Side-chain chemistry of a minibinder against a Patescibacteria nucleotidyltransferase domain-containing protein

The site on this protein poses a problem of mixed chemistry. Its largely helical surface sets aromatic and aliphatic side chains among acidic and basic ones, so a binder must cover nonpolar surface without leaving buried charges unpaired. The binder here is a helical chain of 91 residues.

Target sequence: MSEILTKNQLNKLCKKYHINVIYLFGSRAENKATSQSDYDFAVLLDEKVKEKEYGQYQINIISELLILIKTERIDLIILNNKKNPLLLKYNIIKQGKVLYEKNKDERVYLEVDILRRWFDWQYFEEMWGNIYIKQMAKGKIF

Starting binder sequence: SAYERLREIRILIALKAIEMSDDPEGLLRQFVKNVIKYDMYEYLVAFAKAMKREGASKELKRMFRNVLEEFLEKDDDESLRFALEKVDRIL

Predicted starting complex, target first:
């Protein structure tokens, strides 16, 4: 089996840590990895996992993945965490591989929500560019 | 990365628009409101770094901090509190 993790390994991991979706992203997902490349994972945790617990879940999930994959180079993003940049989340859903999903509808809703928020933010960024242009037109720069 | 470069350019544009405005505090409130609405908290730290790098006035820096504190008082947002702690270390 050339897969990074077996179905059984994924099922056990996801049940243990209440994981609804796992993505592989970065160079490993794009087939550009070397032996020195990180394994970049992103997970969506179930809603019952509280924000205070994300740090501990991250540590524990990384520890288990290090053992299962037998590497020292794992990075893990918790998609639930608002501290993670929306651009990063957008890139993960655009370029990543879905390794596990508990429920396809939940993954689709997650991805639609990220896309909607990303495009709404792009529209807002265009607005402040327009504000800058208006200020220049008032002769503030001369 | 290209995405980080674009964010830096857009942050600089926002900073200049606010500095040049007749109502900088109003534009700062709009900026912070939208950052919170769209979960773009990393933009608050990036904005503080831009203010420091570009030599923003003490008045503008104080104004930014006051706006952040105002939103935090209205709603105890953990992500906003975390961002404000980082902003305080920068400014």
């Amino acid at each position: 089996m050339s897969e990074i993790l077996t179905k059984n390994q994924l099922n056990k991991l996801c049940k243990k840590y209440h994981i609804n979706v796992i993505y592989l992203f970065g160079s490993r997902a794009e087939n550009k990895a070397t032996s020195q490349s990180d394994y970049d994972f992103a997970v969506l945790l179930d809603e019952k996992v509280k924000e205070k617990e994300y740090g501990q879940y991250q540590i524990n999930i990384i520890s288990e993945l290090l053992i299962l994959i037998k590497t020292e180079r794992i990075d893990l993003i918790i998609l639930n965490n608002k501290k993670n940049p929306l651009l990063l989340k957008y890139n993960i859903i655009k370029q990543g591989k879905v390794l596990y999903e508990k429920n396809k509808d939940e993954r689709v809703y997650l991805e639609v929500d990220i896309l909607r928020r990303w495009f709404d933010w792009q529209y807002f960024e265009e607005m402040w560019g327009n504000i800058y242009i208006k200020q220049m037109a008032k002769g503030k720069i001369f | 990365s290209a995405y980080e470069r674009l964010r830096e350019i857009r942050i600089l544009i926002a900073l200049k628009a606010i500095e040049m405005s007749d109502d900088p505090e109003g534009l700062l409130r709009q900026f912070v409101k939208n950052v919170i609405k769209y979960d773009m908290y990393e933009y608050l730290v990036a904005f503080a770094k831009a203010m420091k790098r570009e030599g923003a006035s003490k008045e503008l820096k104080r104004m930014f901090r006051n706006v952040l504190e105002e939103f935090l008082e209205k709603d105890d947002d953990e992500s906003l509190r975390f961002a404000l702690e980082k902003v305080d270390r920068i400014l």

Nothing here is assayed: every structure and every effect on binding is a model's prediction. Each trial edits the baseline, the best design so far, and is compared with it. Edited residues always belong to the binder. The first baseline is the starting design, which has no reliably predicted binding mode.

1. The Gln30→Trp variant is predicted to gain greatly in affinity for the target. The complex now takes a defined arrangement, with the new indole on the binder's second helix lying against target Phe124, Met127, Trp128 and Ile131. A broad aromatic ring plausibly buries this nonpolar patch as a polar amide cannot. The variant becomes the baseline.

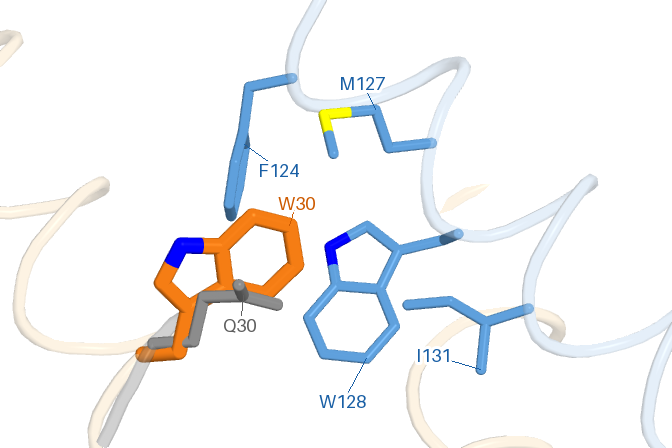
Gln30→Trp beside target Phe124, Met127, Trp128 and Ile131, with the old side chain gray, the new one orange and the target's residues blue. Only one of the repeated predictions is pictured each time, with dashes for its possible hydrogen bonds; the text follows the consensus of the predictions, so the two can differ.

2. The binder bearing Tyr3→Glu + Lys16→Trp + Ile18→Met + Phe31→His is expected to engage the target far less tightly than the baseline, which stands. In the baseline, these positions cover target Leu87, Tyr132, Trp128 and the Phe124/Trp128 pair, respectively. The variant cannot be placed reliably. Polar replacements at 3 and 31 may suit their nonpolar partners poorly, but no edit is isolated.

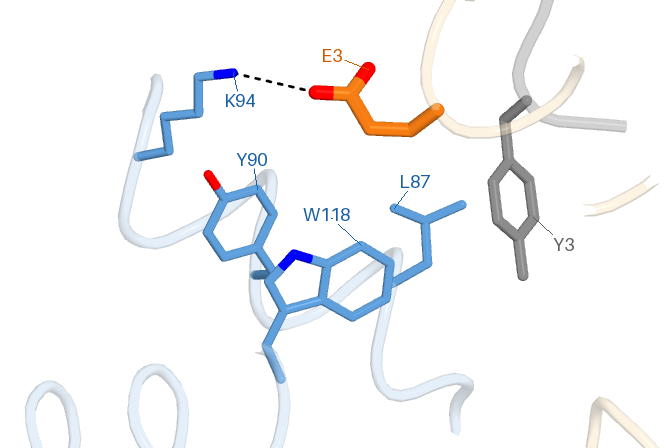
Tyr3→Glu near target Leu87, Tyr90, Lys94 and Trp118.

3. Against the target, Met20→Leu + Asp39→Gly + Ser79→Ala makes for an essentially unchanged binder in the prediction. Leu20 keeps target Tyr132 and Gln135 but loses Ile141, Gly39 gives up a salt bridge to target Arg117, and Ala79 has no lasting contact. A new backbone hydrogen bond from binder Tyr38 to target Leu86 may offset the losses. The edits are not kept.

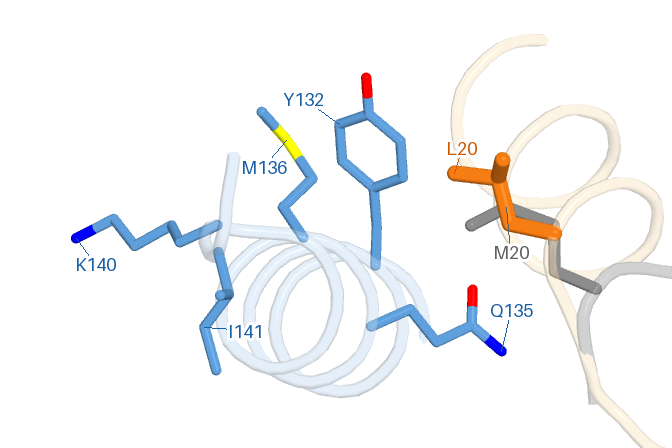
Met20→Leu near target Tyr132, Gln135 and Ile141.

4. The computed change in binding for Met20→Leu + Phe31→Tyr + Tyr43→Phe is negligible, and the baseline stays. Leu20 again loses target Ile141, while Tyr31 preserves the packing against target Phe124 and Trp128. Phe43, on the third helix, forfeits a hydrogen bond to target Glu125 but still lies against it and Trp121. At 31 and 43, the ring seems to matter more than the hydroxyl.

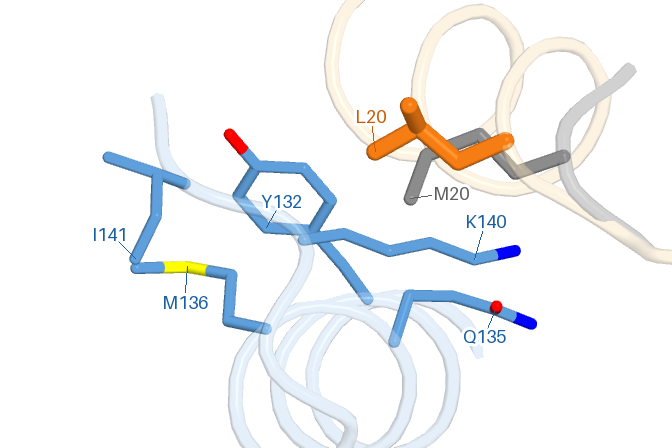
Met20→Leu with target Tyr132, Gln135, Met136 and Ile141.

5. The Arg7→Glu + Asp39→Gly variant is predicted to lose affinity and is set aside. Position 7 makes no stable contact in either form. Gly39 abandons target Lys82 and Arg117, and the salt bridge from binder Arg10 to target Glu125 also disappears. These lost ion pairs may explain the decline, although trial 3 accommodates Gly39, so its cost appears to depend on context.

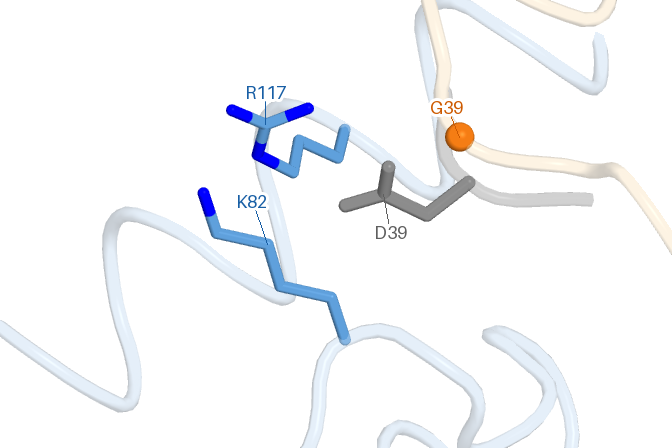
Asp39→Gly beside target Lys82 and Arg117.

6. The binder bearing Tyr3→Ile + Ala14→Ser + Asp39→Glu engages the target far less tightly in the model and is dropped. No dependable complex emerges. The edits remove a ring from beside target Leu87, place a hydroxyl by target Trp128, and lengthen the acid that pairs with target Arg117. Each looks conservative, and their effects cannot be separated.

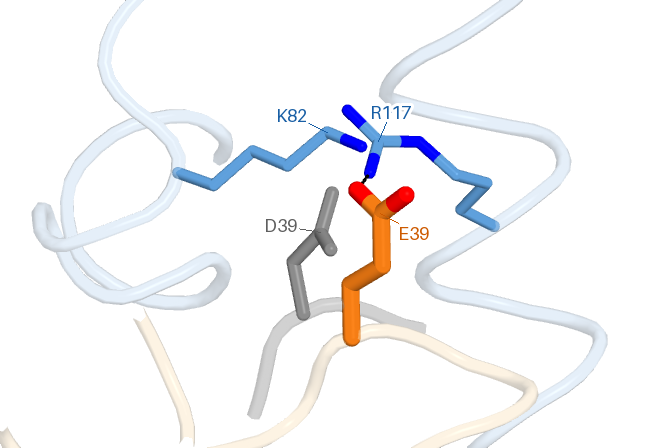
Asp39→Glu beside target Lys82 and Arg117.

7. Arg10→Asn + Leu27→Ile + Tyr38→Trp makes for a much worse predicted binder, leaving the baseline in place. The variant's position on the target is unresolved. Asn10 cannot reproduce the salt bridge to target Glu125, Ile27 changes the shape presented to target Trp128 and Ile131, and Trp38 may crowd the space that tyrosine fills against target Arg117, Asp120 and Trp121.

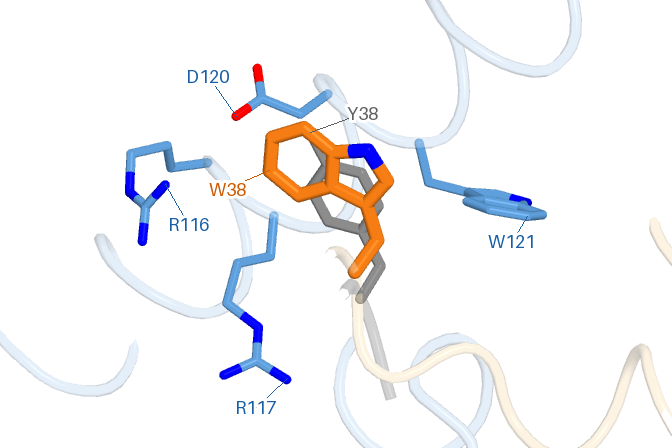
Tyr38→Trp near target Arg116, Arg117, Asp120 and Trp121.

8. For Asn34→Gly + Asp39→Gly + Met40→Ala, the predicted change is a large decrease in binding, and the edits are discarded. Gly34 only grazes target Phe124, which binder Phe31 also loses. In the loop, Gly39 surrenders the bridge to target Arg117, and Ala40 keeps target Trp121 but not Leu86. Trimming so much probably thins the interface, and glycine may also loosen the second helix.

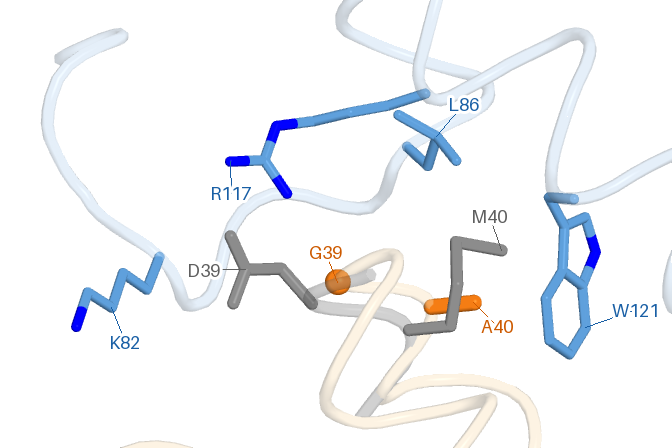
Asp39→Gly + Met40→Ala near target Lys82, Leu86, Arg117 and Trp121.

9. The Arg10→Lys + Trp30→Arg + Phe31→His + Lys37→Leu variant is expected to lose much affinity and is not retained. Its binding mode is uncertain. Lys10 conserves the charge facing target Glu125, and Lys37 only brushes target Arg117 in the baseline. The likelier cause is the replacement of the rings covering target Phe124 and Trp128 with a charged and a polar group.

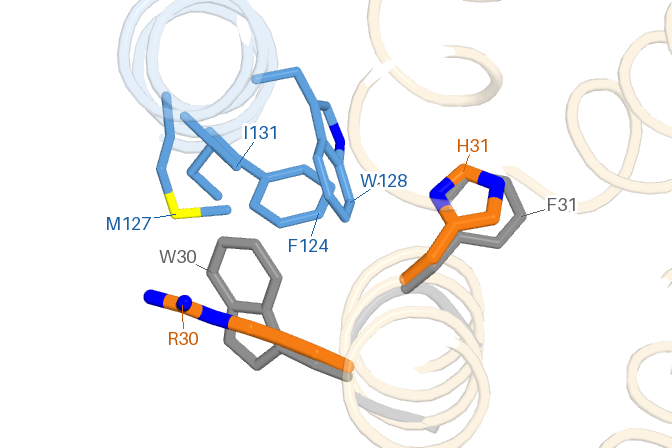
Trp30→Arg + Phe31→His at target Phe124, Met127, Trp128 and Ile131.

10. The binder bearing Met20→Leu + Leu27→Met + Phe31→Tyr + Met40→Ala is predicted to engage the target more tightly and becomes the baseline. The edited positions keep target Tyr132, Trp128, Phe124 and Trp121 while shedding peripheral contacts. Binder Asp39 gains packing against target Arg117 as Tyr38 loses it, and binder Glu42 gains a hydrogen bond to the backbone of target Leu86. The smaller Ala40 may let this region reseat, though no edit can be credited alone.

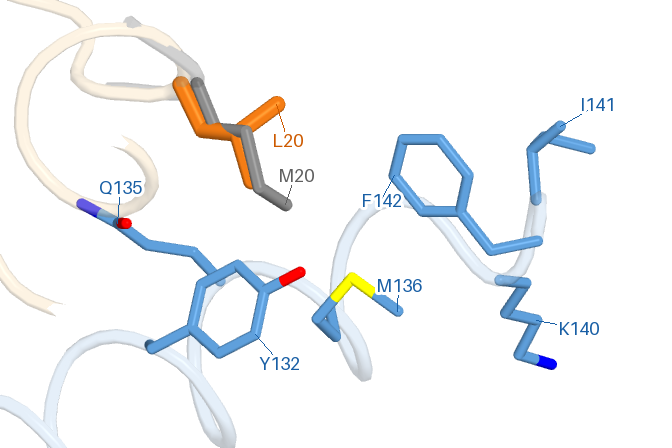
Met20→Leu near target Tyr132, Gln135, Lys140 and Ile141.

11. Against the target, Glu42→Val + Tyr43→Asp + Phe82→Tyr makes for a far worse binder in the model, so the baseline holds. Val42 loses the hydrogen bond to the backbone of target Leu86, and Asp43 brings a carboxylate close to target Glu125, where repulsion is likely. Binder Tyr82 still rests on target Lys83, but that lysine's salt bridge with binder Glu78 is gone.

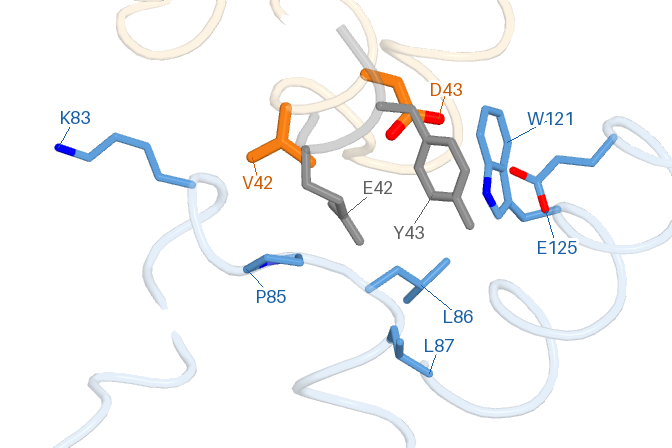
Glu42→Val + Tyr43→Asp near target Pro85, Leu86, Trp121 and Glu125.

12. The computed effect of Tyr3→Trp + Ile13→Val + Trp30→Arg + Tyr43→Leu is a steep fall in binding, and none is carried forward. The model finds no trustworthy placement. As in trial 9, arginine replaces the indole on the target's Phe124/Trp128 patch, making it the leading suspect. Smaller side chains against target Tyr132 (Val13) and Trp121 (Leu43), or extra bulk by target Leu87 (Trp3), may contribute.

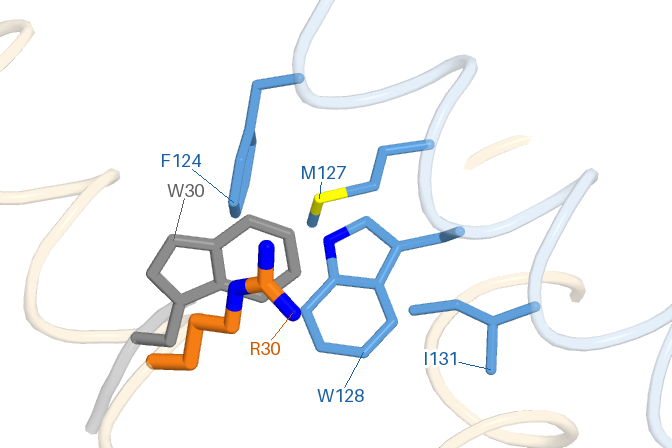
Trp30→Arg at target Phe124, Met127, Trp128 and Ile131.

13. The Asn34→Tyr + Ala40→Tyr + Glu42→Tyr variant is predicted to lose affinity heavily and is set aside. It has no well-defined complex. The original residues already touch target Phe124, Trp121 and Pro85, respectively, so the added rings may lack room. Tyr42 also replaces the carboxylate that bonds to the backbone of target Leu86.

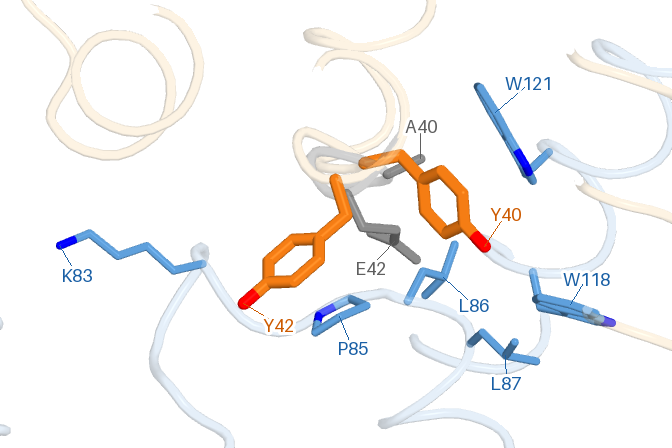
Ala40→Tyr + Glu42→Tyr near target Pro85, Leu86, Leu87 and Trp121.

14. The binder bearing Ala14→Thr + Leu20→Phe + Tyr38→His + Glu42→Met is modelled to engage the target far less tightly, and the baseline remains. Placement is again unreliable. Thr14 and Phe20 add bulk against target Trp128 and Tyr132, His38 offers target Asp120 and Trp121 a smaller ring, and Met42 lacks the carboxylate that engages target Leu86. Any of these could be responsible.

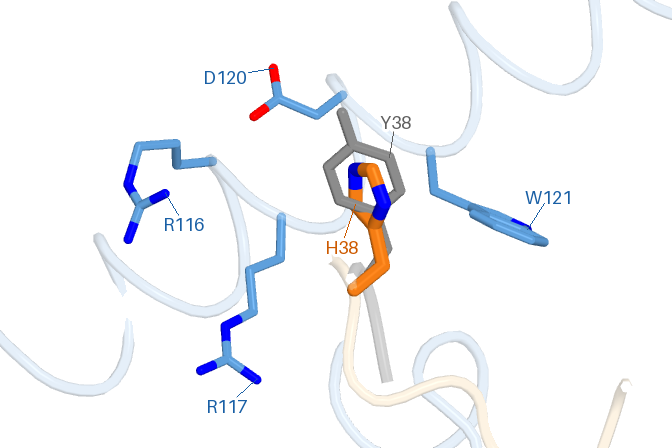
Tyr38→His near target Arg116, Arg117, Asp120 and Trp121.

15. Arg7→Glu + Ser79→Ala makes for a better predicted binder, which becomes the baseline. On the fifth helix, Ala79 trades a hydrogen bond to the backbone of target Lys83 for packing against target Lys82. Glu7 approaches the like-charged target Glu125. The contacts do not readily explain the gain, and both edits appear earlier in combinations that bring none.

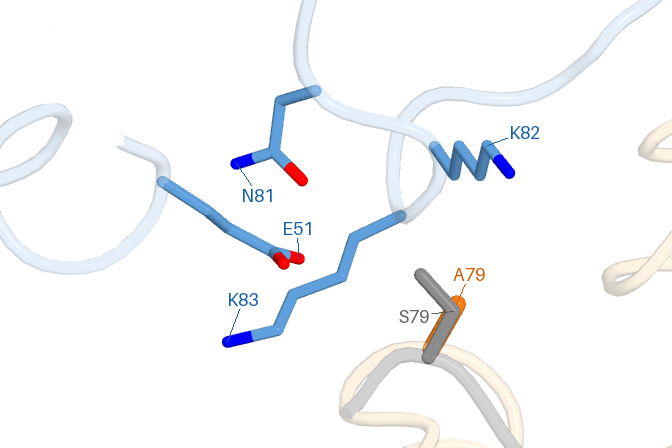
Ser79→Ala near target Glu51, Asn81, Lys82 and Lys83.

16. The predicted change for Arg10→Lys + Arg29→Lys + Phe47→Leu is a decrease in binding, so the baseline is unchanged. Lys10 keeps the salt bridge to target Glu125 but loses arginine's links to target Gln122 and Glu126. Positions 29 and 47 make no persistent target contact, yet binder Tyr43 slips from target Glu125, so an indirect effect on the binder's packing is possible.

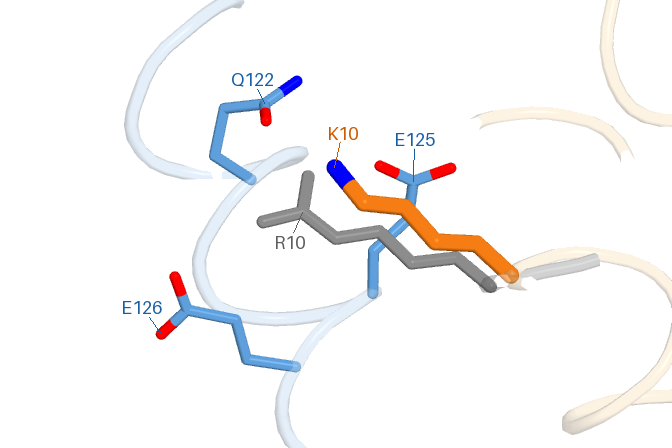
Arg10→Lys facing target Gln122, Glu125 and Glu126.

17. The Met27→Leu + Trp30→Gln + Asn34→Arg variant is expected to lose affinity sharply and is dropped. Leu27 and Arg34 retain target Trp128 and Phe124, respectively. Gln30, however, scarcely reaches target Phe124 and leaves Met127, Trp128 and Ile131 altogether. This reverses trial 1 and suggests that the missing indole accounts for much of the loss.

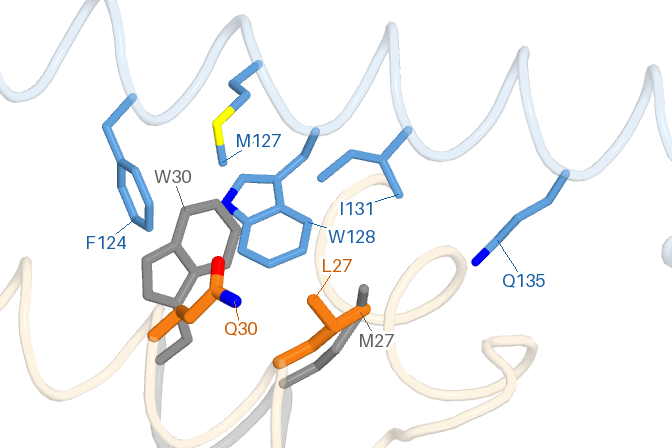
Trp30→Gln + Met27→Leu at target Phe124, Met127, Trp128 and Ile131.

18. The binder bearing Arg10→Lys + Val35→Ala + Tyr43→Phe is predicted to engage the target more tightly and becomes the baseline. Unlike in trial 16, Lys10 holds target Gln122 and Glu126, giving up the bridge to Glu125 instead. Ala35 still touches target Trp121, and Phe43 adds target Trp118. Binder Glu7 gains a hydrogen bond to target Gln122, and binder Asp39 a salt bridge to target Lys82. The benefit may lie in a collective adjustment of fit.

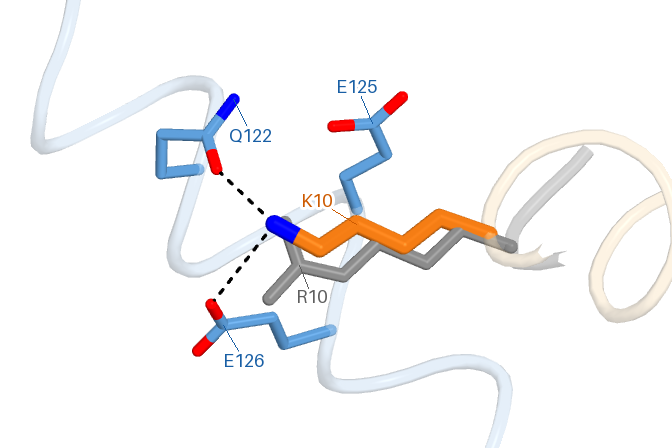
Arg10→Lys with target Gln122, Glu125 and Glu126.

19. Against the target, Tyr3→Phe + Ala14→Pro + Ile18→Pro + Met27→Arg makes for a far worse computed binder and is not adopted. No credible binding mode remains. Positions 14, 18 and 27 all contact target Trp128 in the baseline. The prolines probably disrupt the first helix, while Arg27 brings charge to a nonpolar contact. Phe3, by target Leu87 and Trp118, cannot be judged separately.

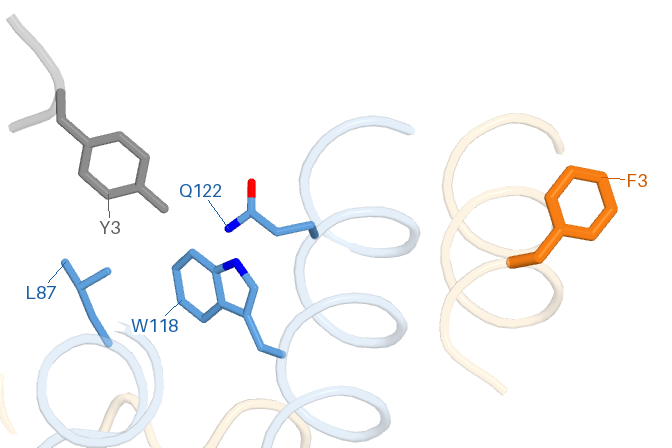
Tyr3→Phe, with the variant laid onto the earlier design's pose, near target Leu87, Trp118 and Gln122.

The best design overall is that of trial 18, which has a confidently modelled interface and is predicted to bind far better than the start. It carries Arg7→Glu + Arg10→Lys + Met20→Leu + Leu27→Met + Gln30→Trp + Phe31→Tyr + Val35→Ala + Met40→Ala + Tyr43→Phe + Ser79→Ala.

Final binder sequence: SAYERLEEIKILIALKAIELSDDPEGMLRWYVKNAIKYDAYEFLVAFAKAMKREGASKELKRMFRNVLEEFLEKDDDEALRFALEKVDRIL

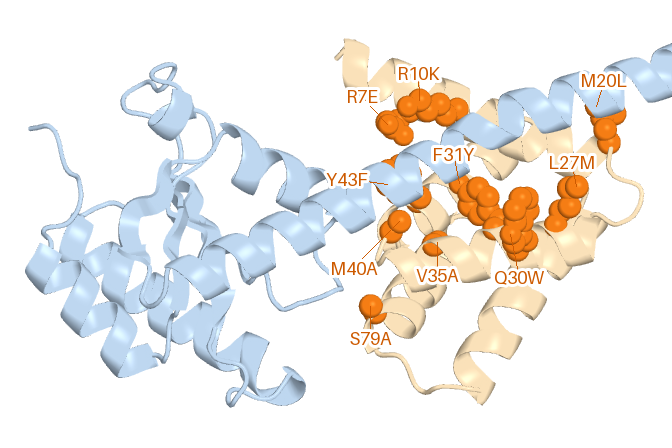
The whole final complex, with the target pale blue, the binder pale orange and side chains that differ from the start as orange spheres.

The predictions favor, above all, tryptophan at binder position 30, covering target Phe124, Met127, Trp128 and Ile131. This is the only edit tested alone, so the other preferences are less certain. Around target Trp128 and Tyr132, the favored binder has Phe or Tyr at 31 and nonpolar residues at 13, 14, 17, 18, 20 and 27. Target Trp121 is met by aromatic rings at 38 and 43 with alanines at 35 and 40, and target Leu87 and Trp118 by binder Tyr3.

At the polar rim, the predictions favor a basic residue at binder position 10 for target Gln122, Glu125 and Glu126, aspartate at 39 for target Lys82 and Arg117, and glutamate at 42 for the backbone of target Leu86 and Leu87. They argue against charged or small polar groups at 30 and 31, an acid at 43, proline or glycine within the contacting helices, and the combined addition of bulky rings at 34, 40 and 42.